# Reading a nanobody interface, variant by variant

The target is the Peptidase S24-like protein from Nonomuraea.

Target sequence: MRVRVEGDSMRPGLMPGDWLLVRRGATVHPGDLVVARLPGDPGRLIVKRAQWHGRDGWWLESDNQRASGRRDSWDFGPVSDIVGRVVLRYWPLMRRRQEP

Starting nanobody, numbered sequentially along the chain: QGQLVESGGGLVQPGGSLRLSCADAGSNFASYNMGWYRQAPGKERELVARIYNSGVTRYADFVKGRFTISRDNAKSTLYLQMNSLKPEDTAMYYCAKYVGTSDYHYKTYWGQGTRVTVSA

Structure prediction before any mutation:
Amino acid sequence: MRVRVEGDSMRPGLMPGDWLLVRRGATVHPGDLVVARLPGDPGRLIVKRAQWHGRDGWWLESDNQRASGRRDSWDFGPVSDIVGRVVLRYWPLMRRRQEP
Amino acid sequence: QGQLVESGGGLVQPGGSLRLSCADAGSNFASYNMGWYRQAPGKERELVARIYNSGVTRYADFVKGRFTISRDNAKSTLYLQMNSLKPEDTAMYYCAKYVGTSDYHYKTYWGQGTRVTVSA
Repeated sequence: MRVRVEGDSMRPGLMPGDWLLVRRGATVHPGDLVVARLPGDPGRLIVKRAQWHGRDGWWLESDNQRASGRRDSWDFGPVSDIVGRVVLRYWPLMRRRQEP
Repeated sequence: QGQLVESGGGLVQPGGSLRLSCADAGSNFASYNMGWYRQAPGKERELVARIYNSGVTRYADFVKGRFTISRDNAKSTLYLQMNSLKPEDTAMYYCAKYVGTSDYHYKTYWGQGTRVTVSA
């Protein structure tokens, strides 16, 4: 499955316009990037970091909280509808490494 | 990875205050997102507060403004100021740091915990 990153919520690791390869139904572990359906708007997909799995699903967080846009578990709680795990940014193939 | 060491726990009366500290002996302290979790006997570990490397803070709903997470990057130390303590706050408190292992994965490192007891 292929998805394009929109917005800044996963900066600096993922940038708007990045193309991701997603393995549907893949096993998810804490710390993985995942694609999920937005609660309340399941036609819309979101890319978030899976933090832990609780009783009611995965706690998902934006890496860039300043740009989260109320679109992670801080606003809608845990999520059960995980589409898949991000396995690769395949476009662009190379990105200039940010130095600390 | 670094070693995380919590301190500042103890016995306190309801309504009291404690300040927890978590020292990180590792490097790059300022770059990590960090958090405080707690675990009461017979319960699952639960998130209390998180601080992101940007300085943004987030709190679990049960905190209700009673606790404040902060960090001192010069001292490589994470803090939790806990005010208006209730018996329900009795738990082992753990700090956590989130260390990137690739562009796609973070691993969580835990401290050993510090005990907080709030008794009538």

All structures and effects on binding described here come from computer predictions, not from measurements.

## The CDR2 and CDR3 loops

What happens when the nanobody gives up a tyrosine in each of these loops, through Y52V and Y106N?

Result: The variant is a far poorer predicted binder, and the starting design remains the parent sequence. In CDR2, Tyr52 had hydrogen-bonded to target Glu61 and Trp74. In CDR3, Tyr106 had paired backbones with target Gly31 and rested against Arg49. The variant cannot be placed reliably on the target, and either mutation could be responsible.

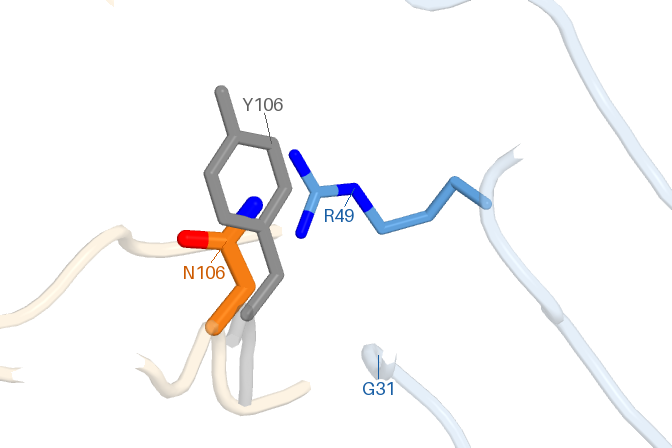
Y106N is laid onto the parent's pose near target Gly31 and Arg49, with the old side chain gray, the new one orange and target residues blue. Only one of the repeated predictions is pictured each time, with dashes for its possible hydrogen bonds; the discussion ignores those that don't recur across predictions.

What if CDR3 becomes more hydrophobic, with G100W and D103I?

Result: The modelled interaction gets much stronger, and this becomes the parent sequence. Gly100 had no steady contact, whereas Trp100 lies against target Arg49 and Asp63. Asp103 only grazed the target, whereas Ile103 makes a backbone hydrogen bond with its Arg49. Nearby, binder Tyr104 gains contact with target Val86. Added packing and a better-seated loop are plausible causes, though neither mutation is tested alone.

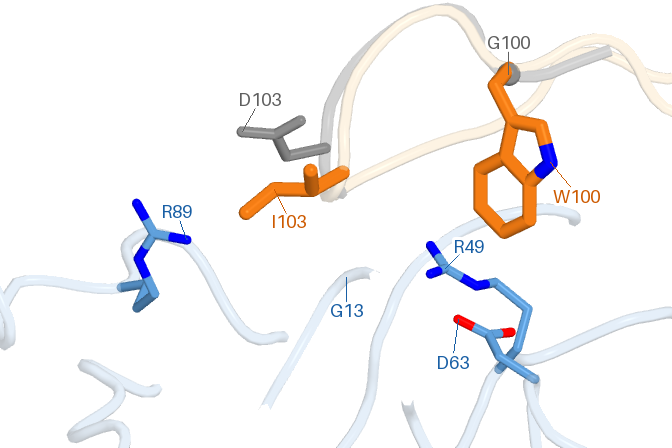
G100W and D103I are shown with target Gly13, Arg49, Asp63 and Arg89.

How does a charge reversal, R58D, fare alongside Y104M?

Result: The pair is expected to reduce affinity sharply and is dropped. Arg58 had hydrogen-bonded to target Gln65 and leaned on Trp74. Tyr104 had covered target Val86 and Leu88 while hydrogen-bonding to the backbone of Arg89. Methionine offers neither ring nor hydroxyl, but with no dependable model of the complex, the cause stays uncertain.

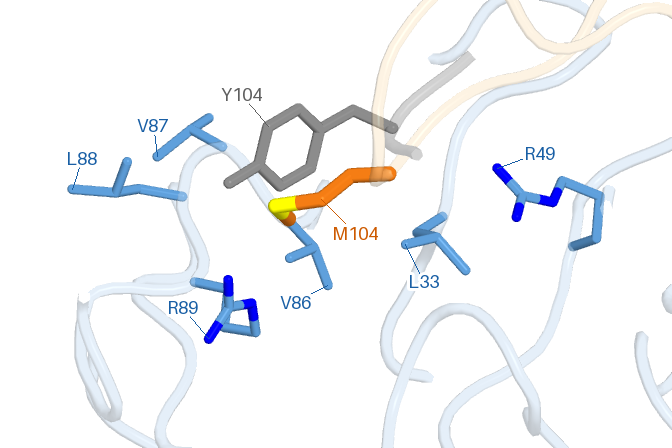
Y104M appears among target Leu33, Val86, Leu88 and Arg89.

What follows from three smaller residues, introduced by R50K, S54G and Y106I?

Result: This is a better predicted binder, and all three mutations carry forward. Lys50 keeps the salt bridge to target Glu61 and adds a hydrogen bond to Gln51. Gly54 and Ile106 lose some packing but retain backbone hydrogen bonds to target Arg66 and Gly31, respectively. The lysine's new bond may help, although contacts are also lost elsewhere and the gain is not fully explained.

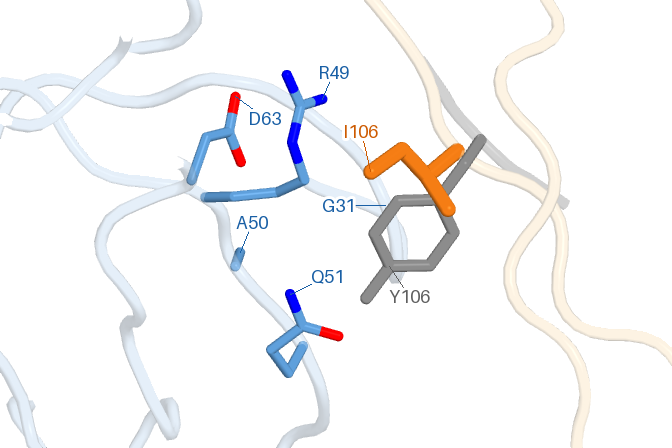
Y106I is drawn beside target Gly31, Arg49 and Gln51.

Suppose G54S and I106Y undo two of those changes while Y98D adds an acid to CDR3. What would you expect?

Result: Predicted affinity is about the same, and the parent sequence stays. Ser54 regains packing against target Arg66, and Tyr106 hydrogen-bonds to target Gln51, but binder Ile103 loses contact with target Arg89. Asp98, like the tyrosine before it, only brushes the target. Small gains and losses may cancel.

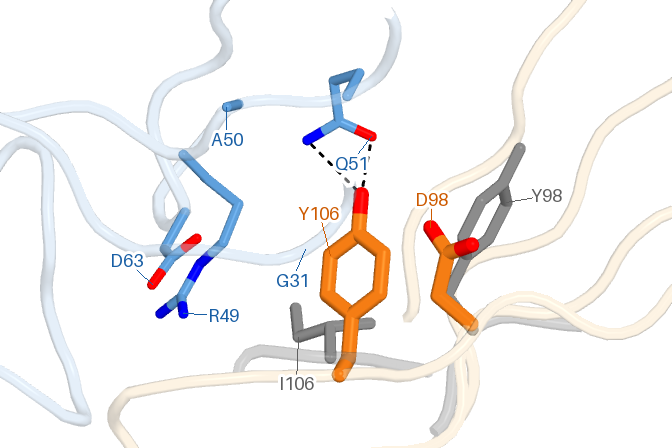
I106Y and Y98D are shown with target Gly31, Arg49, Gln51 and Asp63.

## The target's strands and the Gly31 edge

Where do R58Y, I103T and Y104Q take the design?

Result: The calculation strongly disfavors them, and they are set aside. No trustworthy binding geometry emerges. In the parent sequence, Ile103 touches target Arg89, and Tyr104 sits over the strand bearing target Val86 and Leu88. Smaller, more polar side chains probably suit this greasy patch less well, though replacing Arg58 may matter as much.

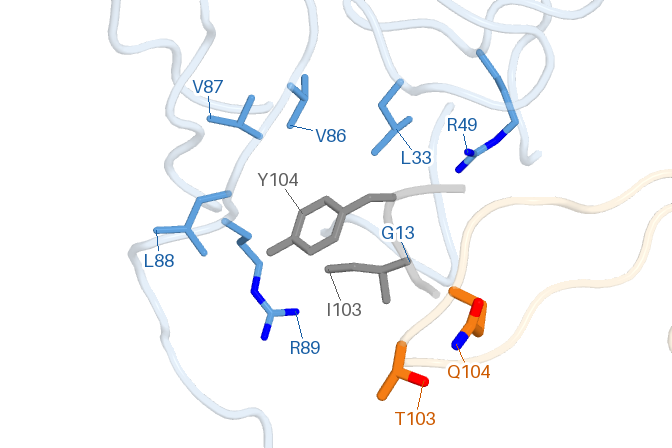
Y104Q and I103T are laid onto the parent's pose near target Leu33, Arg49, Leu88 and Arg89.

What about returning to the original residues with K50R and I106Y, while keeping Gly54?

Result: The modelled interaction gets weaker, so the parent sequence is unchanged. Arg50 holds the salt bridge to target Glu61 but lacks lysine's bond to Gln51. Tyr106 bonds to that glutamine instead, yet loses the backbone pairing with target Gly31. The exchange appears unfavorable in this setting.

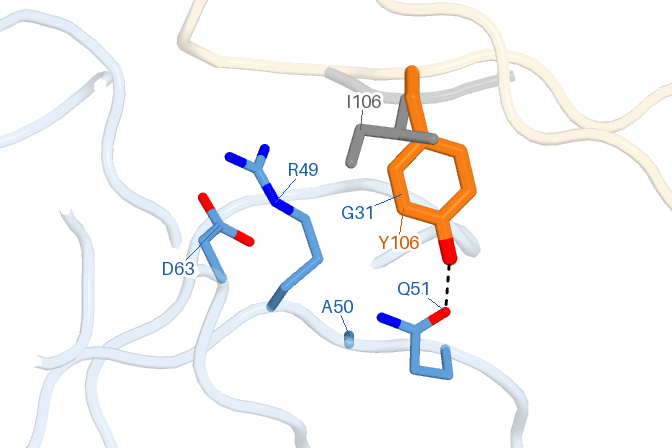
I106Y appears next to target Gly31, Arg49 and Gln51.

Y104F keeps the ring and removes the hydroxyl. How does it do together with R58L and Y98R?

Result: A large loss of affinity is predicted, and the variant is discarded. Its position on the target is unresolved. Leucine cannot supply Arg58's side-chain hydrogen bond to target Gln65, and phenylalanine would presumably lose the bond to the target's Arg89 backbone. Arg98 also adds positive charge at the interface rim, and these effects cannot be separated.

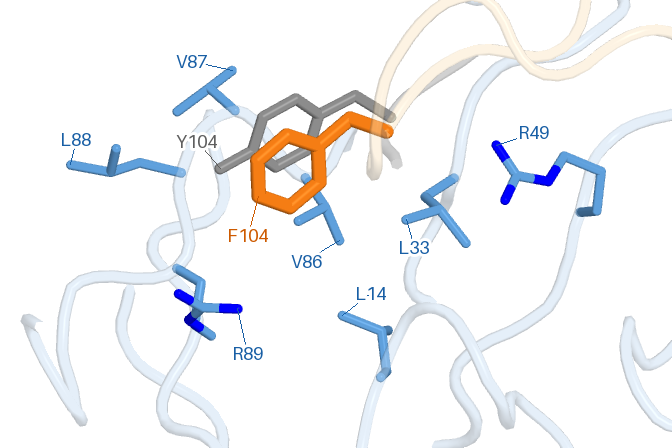
Y104F is shown with target Leu33, Val86, Leu88 and Arg89.

What comes of changing CDR3 in three places, with W100N, H105Q and I106M?

Result: The calculation has no real preference, and the parent sequence is retained. Asn100 gives up most of tryptophan's packing, Gln105 lacks histidine's hydrogen bond to target Asp32, and binder Tyr104 loses backbone bonds to target Leu33 and Arg49. Met106 keeps the pairing with target Gly31 and adds packing there. The contacts do not explain so mild an outcome, which suggests that Trp100 and His105 are replaceable in this combination.

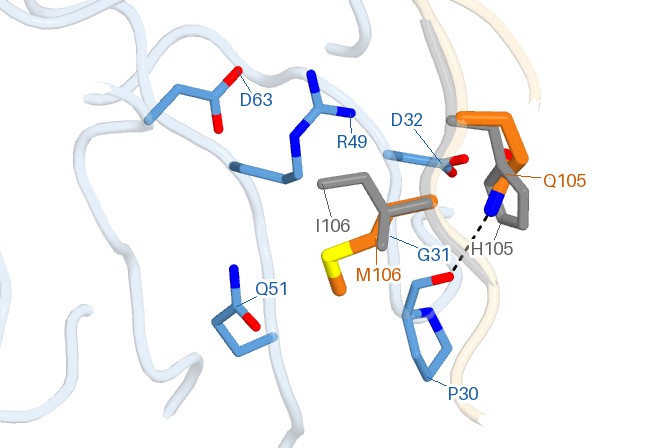
I106M and H105Q are drawn near target Pro30, Gly31, Asp32 and Arg49.

## Around target Glu61, Gln65 and Trp74

What does R58D do when Tyr104 is left alone and its companion is Y98H?

Result: The variant is a much poorer predicted binder and is not kept. Asp58 still meets target Trp74 but loses the hydrogen bond to Gln65. Position 98 remains marginal, which points toward R58D without proving it. Although Arg58 lies near the like-charged target Arg70, an acid brings no evident benefit, perhaps because reach and hydrogen bonding count for more.

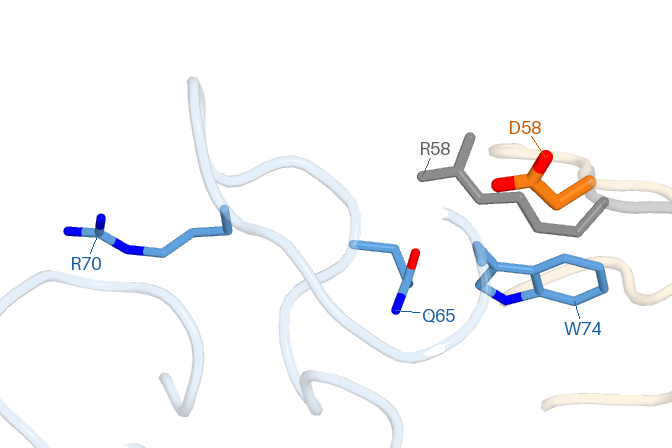
R58D is shown with target Gln65, Arg70 and Trp74.

And if each residue stays in its chemical class, as in K50R, R58K and W100Y?

Result: These mutations are expected to reduce affinity, and none is adopted. Arg50 lacks the bond to target Gln51. Lys58 stays against target Trp74 but no longer bonds to Gln65, while Tyr100 trades tryptophan's packing for a hydrogen bond to target Asp63. In this model, positive charge alone does not reproduce the contacts of Arg58.

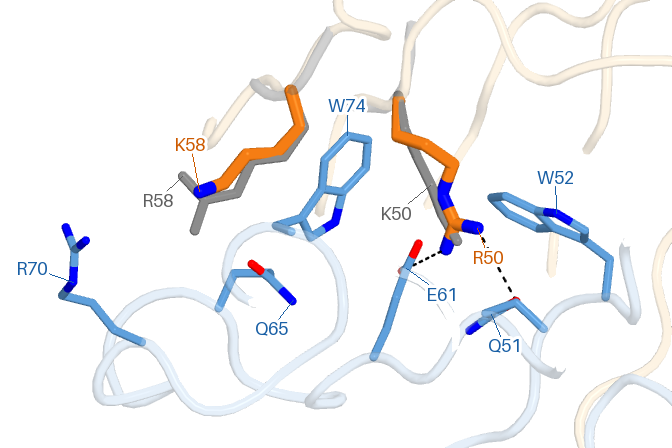
K50R and R58K appear with target Gln51, Glu61, Gln65 and Trp74.

## Around target Arg49 and Gln51

How does CDR3 respond when two isoleucines become tyrosines, I103Y and I106Y?

Result: The modelled interaction gets far weaker, leaving the parent sequence in place. Tyr103 reaches the target loop at Gly13 and Leu14, giving up isoleucine's contact with Arg89. Tyr106 bonds to target Gln51 but loses the backbone pairing with Gly31. The bulky rings may unseat CDR3, so the new contacts could come at the price of a poorer fit.

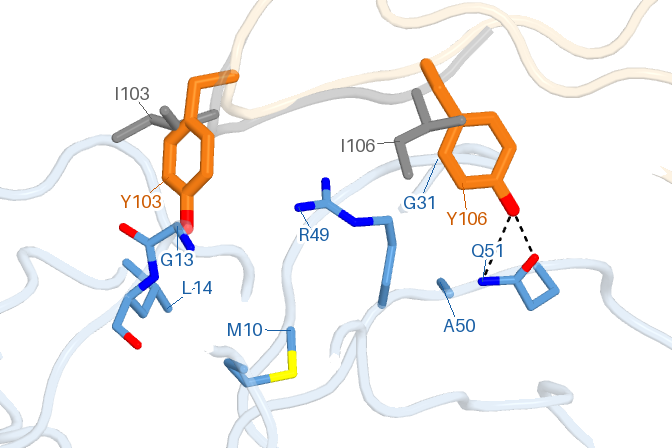
I103Y and I106Y are shown with target Gly13, Leu14, Gly31, Arg49 and Gln51.

Take K50R and I106Y again, now with Y98D. Which way does the prediction go?

Result: The combination is expected to enhance affinity and becomes the parent sequence. Arg50 lies against target Gln51 and Trp74 while bridging to Glu61, and Tyr106 keeps the backbone pairing with target Gly31. In the binder framework, Tyr37 gains a hydrogen bond to target Gln51, and Glu44 gains one to the backbone of target Arg55.

Only Y98D distinguishes this from the disfavored K50R and I106Y variant, so it earns the credit in this background. Yet Asp98 makes no bond to the target and sits near its like-charged Glu61. The effect is probably indirect and dependent on context, since the earlier Asp98 variant, with Lys50 and Ser54, was neutral.

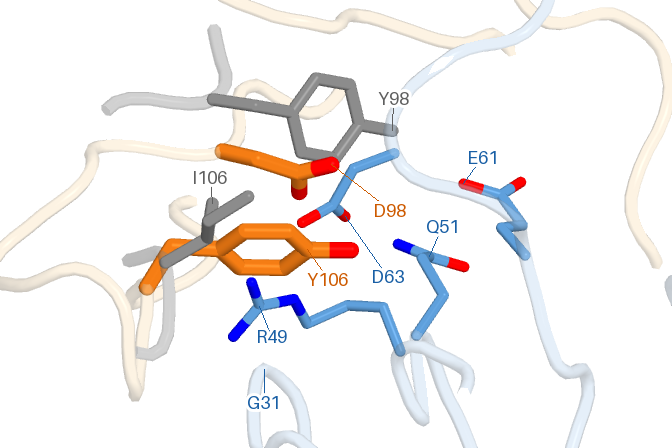
I106Y and Y98D are drawn with target Gly31, Arg49, Gln51 and Glu61.

## CDR2 and the Val86 to Arg89 strand

On this parent sequence, what is the effect of R58L and Y104F, joined by Y59V?

Result: The calculation disfavors the variant, which is left behind. Leu58 retains contact with target Trp74 but loses hydrogen bonding to Gln65. Phe104 still covers target Val86 and Leu88, without the bond to the Arg89 backbone. Position 59 hardly engages the target either way, so the missing polar bonds are the likelier cause.

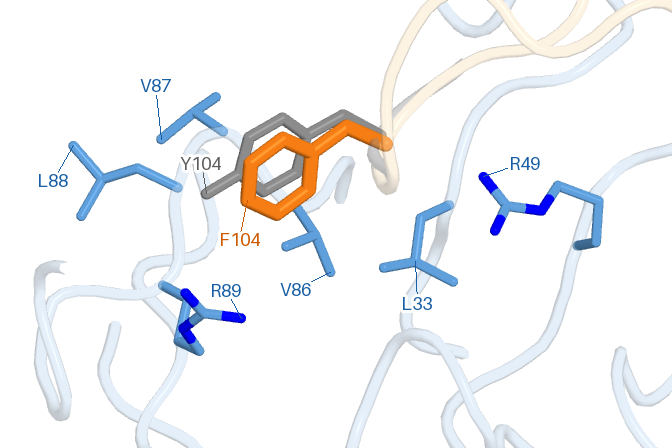
Y104F appears beside target Leu33, Val86, Leu88 and Arg89.

What would three nonpolar replacements do: R50F, G55P and Y104L?

Result: Predicted affinity falls steeply, and the parent sequence stands. Without a credible bound arrangement, we can only infer why. Phe50 cannot form the salt bridge to target Glu61, proline restricts a flexible point in CDR2, and Leu104 lacks tyrosine's flat ring and hydroxyl.

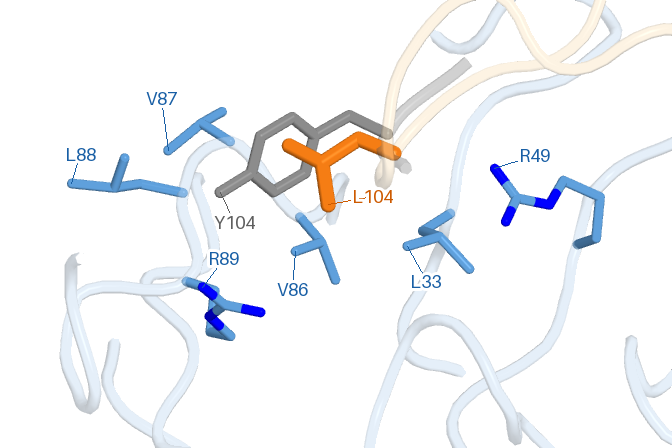
Y104L is shown among target Leu33, Arg49, Val86 and Leu88.

How about redistributing charge with G54R, R58H and Y104D?

Result: This is a far poorer predicted binder, and it is not carried forward. The complex cannot be modelled with confidence. In the parent's geometry, Asp104 would put a charge against target Val86, Val87 and Leu88, which is likely costly. His58 has less reach than arginine, and Arg54 adds positive charge near target Arg66.

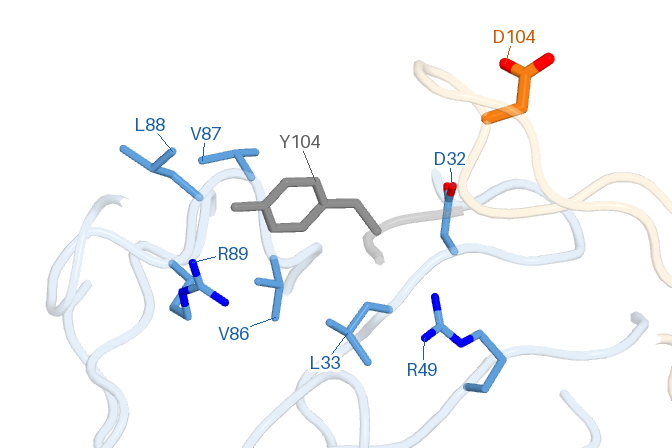
Y104D is laid onto the parent's pose beside target Leu33, Val86, Val87 and Leu88.

## The whole interface

The best design is the variant made by K50R, Y98D and I106Y. A far better predicted binder than the start, it differs from it by S54G, Y98D, G100W and D103I, and its interface is modelled with confidence.

Final sequence: QGQLVESGGGLVQPGGSLRLSCADAGSNFASYNMGWYRQAPGKERELVARIYNGGVTRYADFVKGRFTISRDNAKSTLYLQMNSLKPEDTAMYYCAKDVWTSIYHYKTYWGQGTRVTVSA

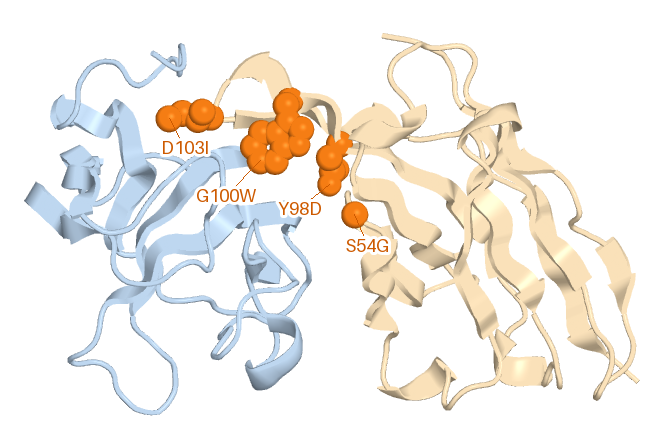
The final complex shows the target in pale blue and the binder in pale orange, with side chains that differ from the start as orange spheres.

In CDR3, the predictions favor tyrosine at 104, lying on the target's hydrophobic strand and bonding to its Arg89 backbone. In CDR2, they favor arginine at 58, spanning target Trp74 and Gln65. Every variant replacing either is disfavored, though always alongside other mutations. They also favor a basic residue at 50 for target Glu61 and, on thinner evidence, Tyr52 beside it.

Trp100 and Ile103 are favored as a pair, with some latitude at 100. Position 106 accepts tyrosine, isoleucine or methionine, apparently so long as the backbone still pairs with target Gly31, and Asp98 is favored in the company of Arg50 and Tyr106. The predictions argue against small or charged residues at 104, shortening Arg58, removing the charge at 50, and placing tyrosines at both 103 and 106.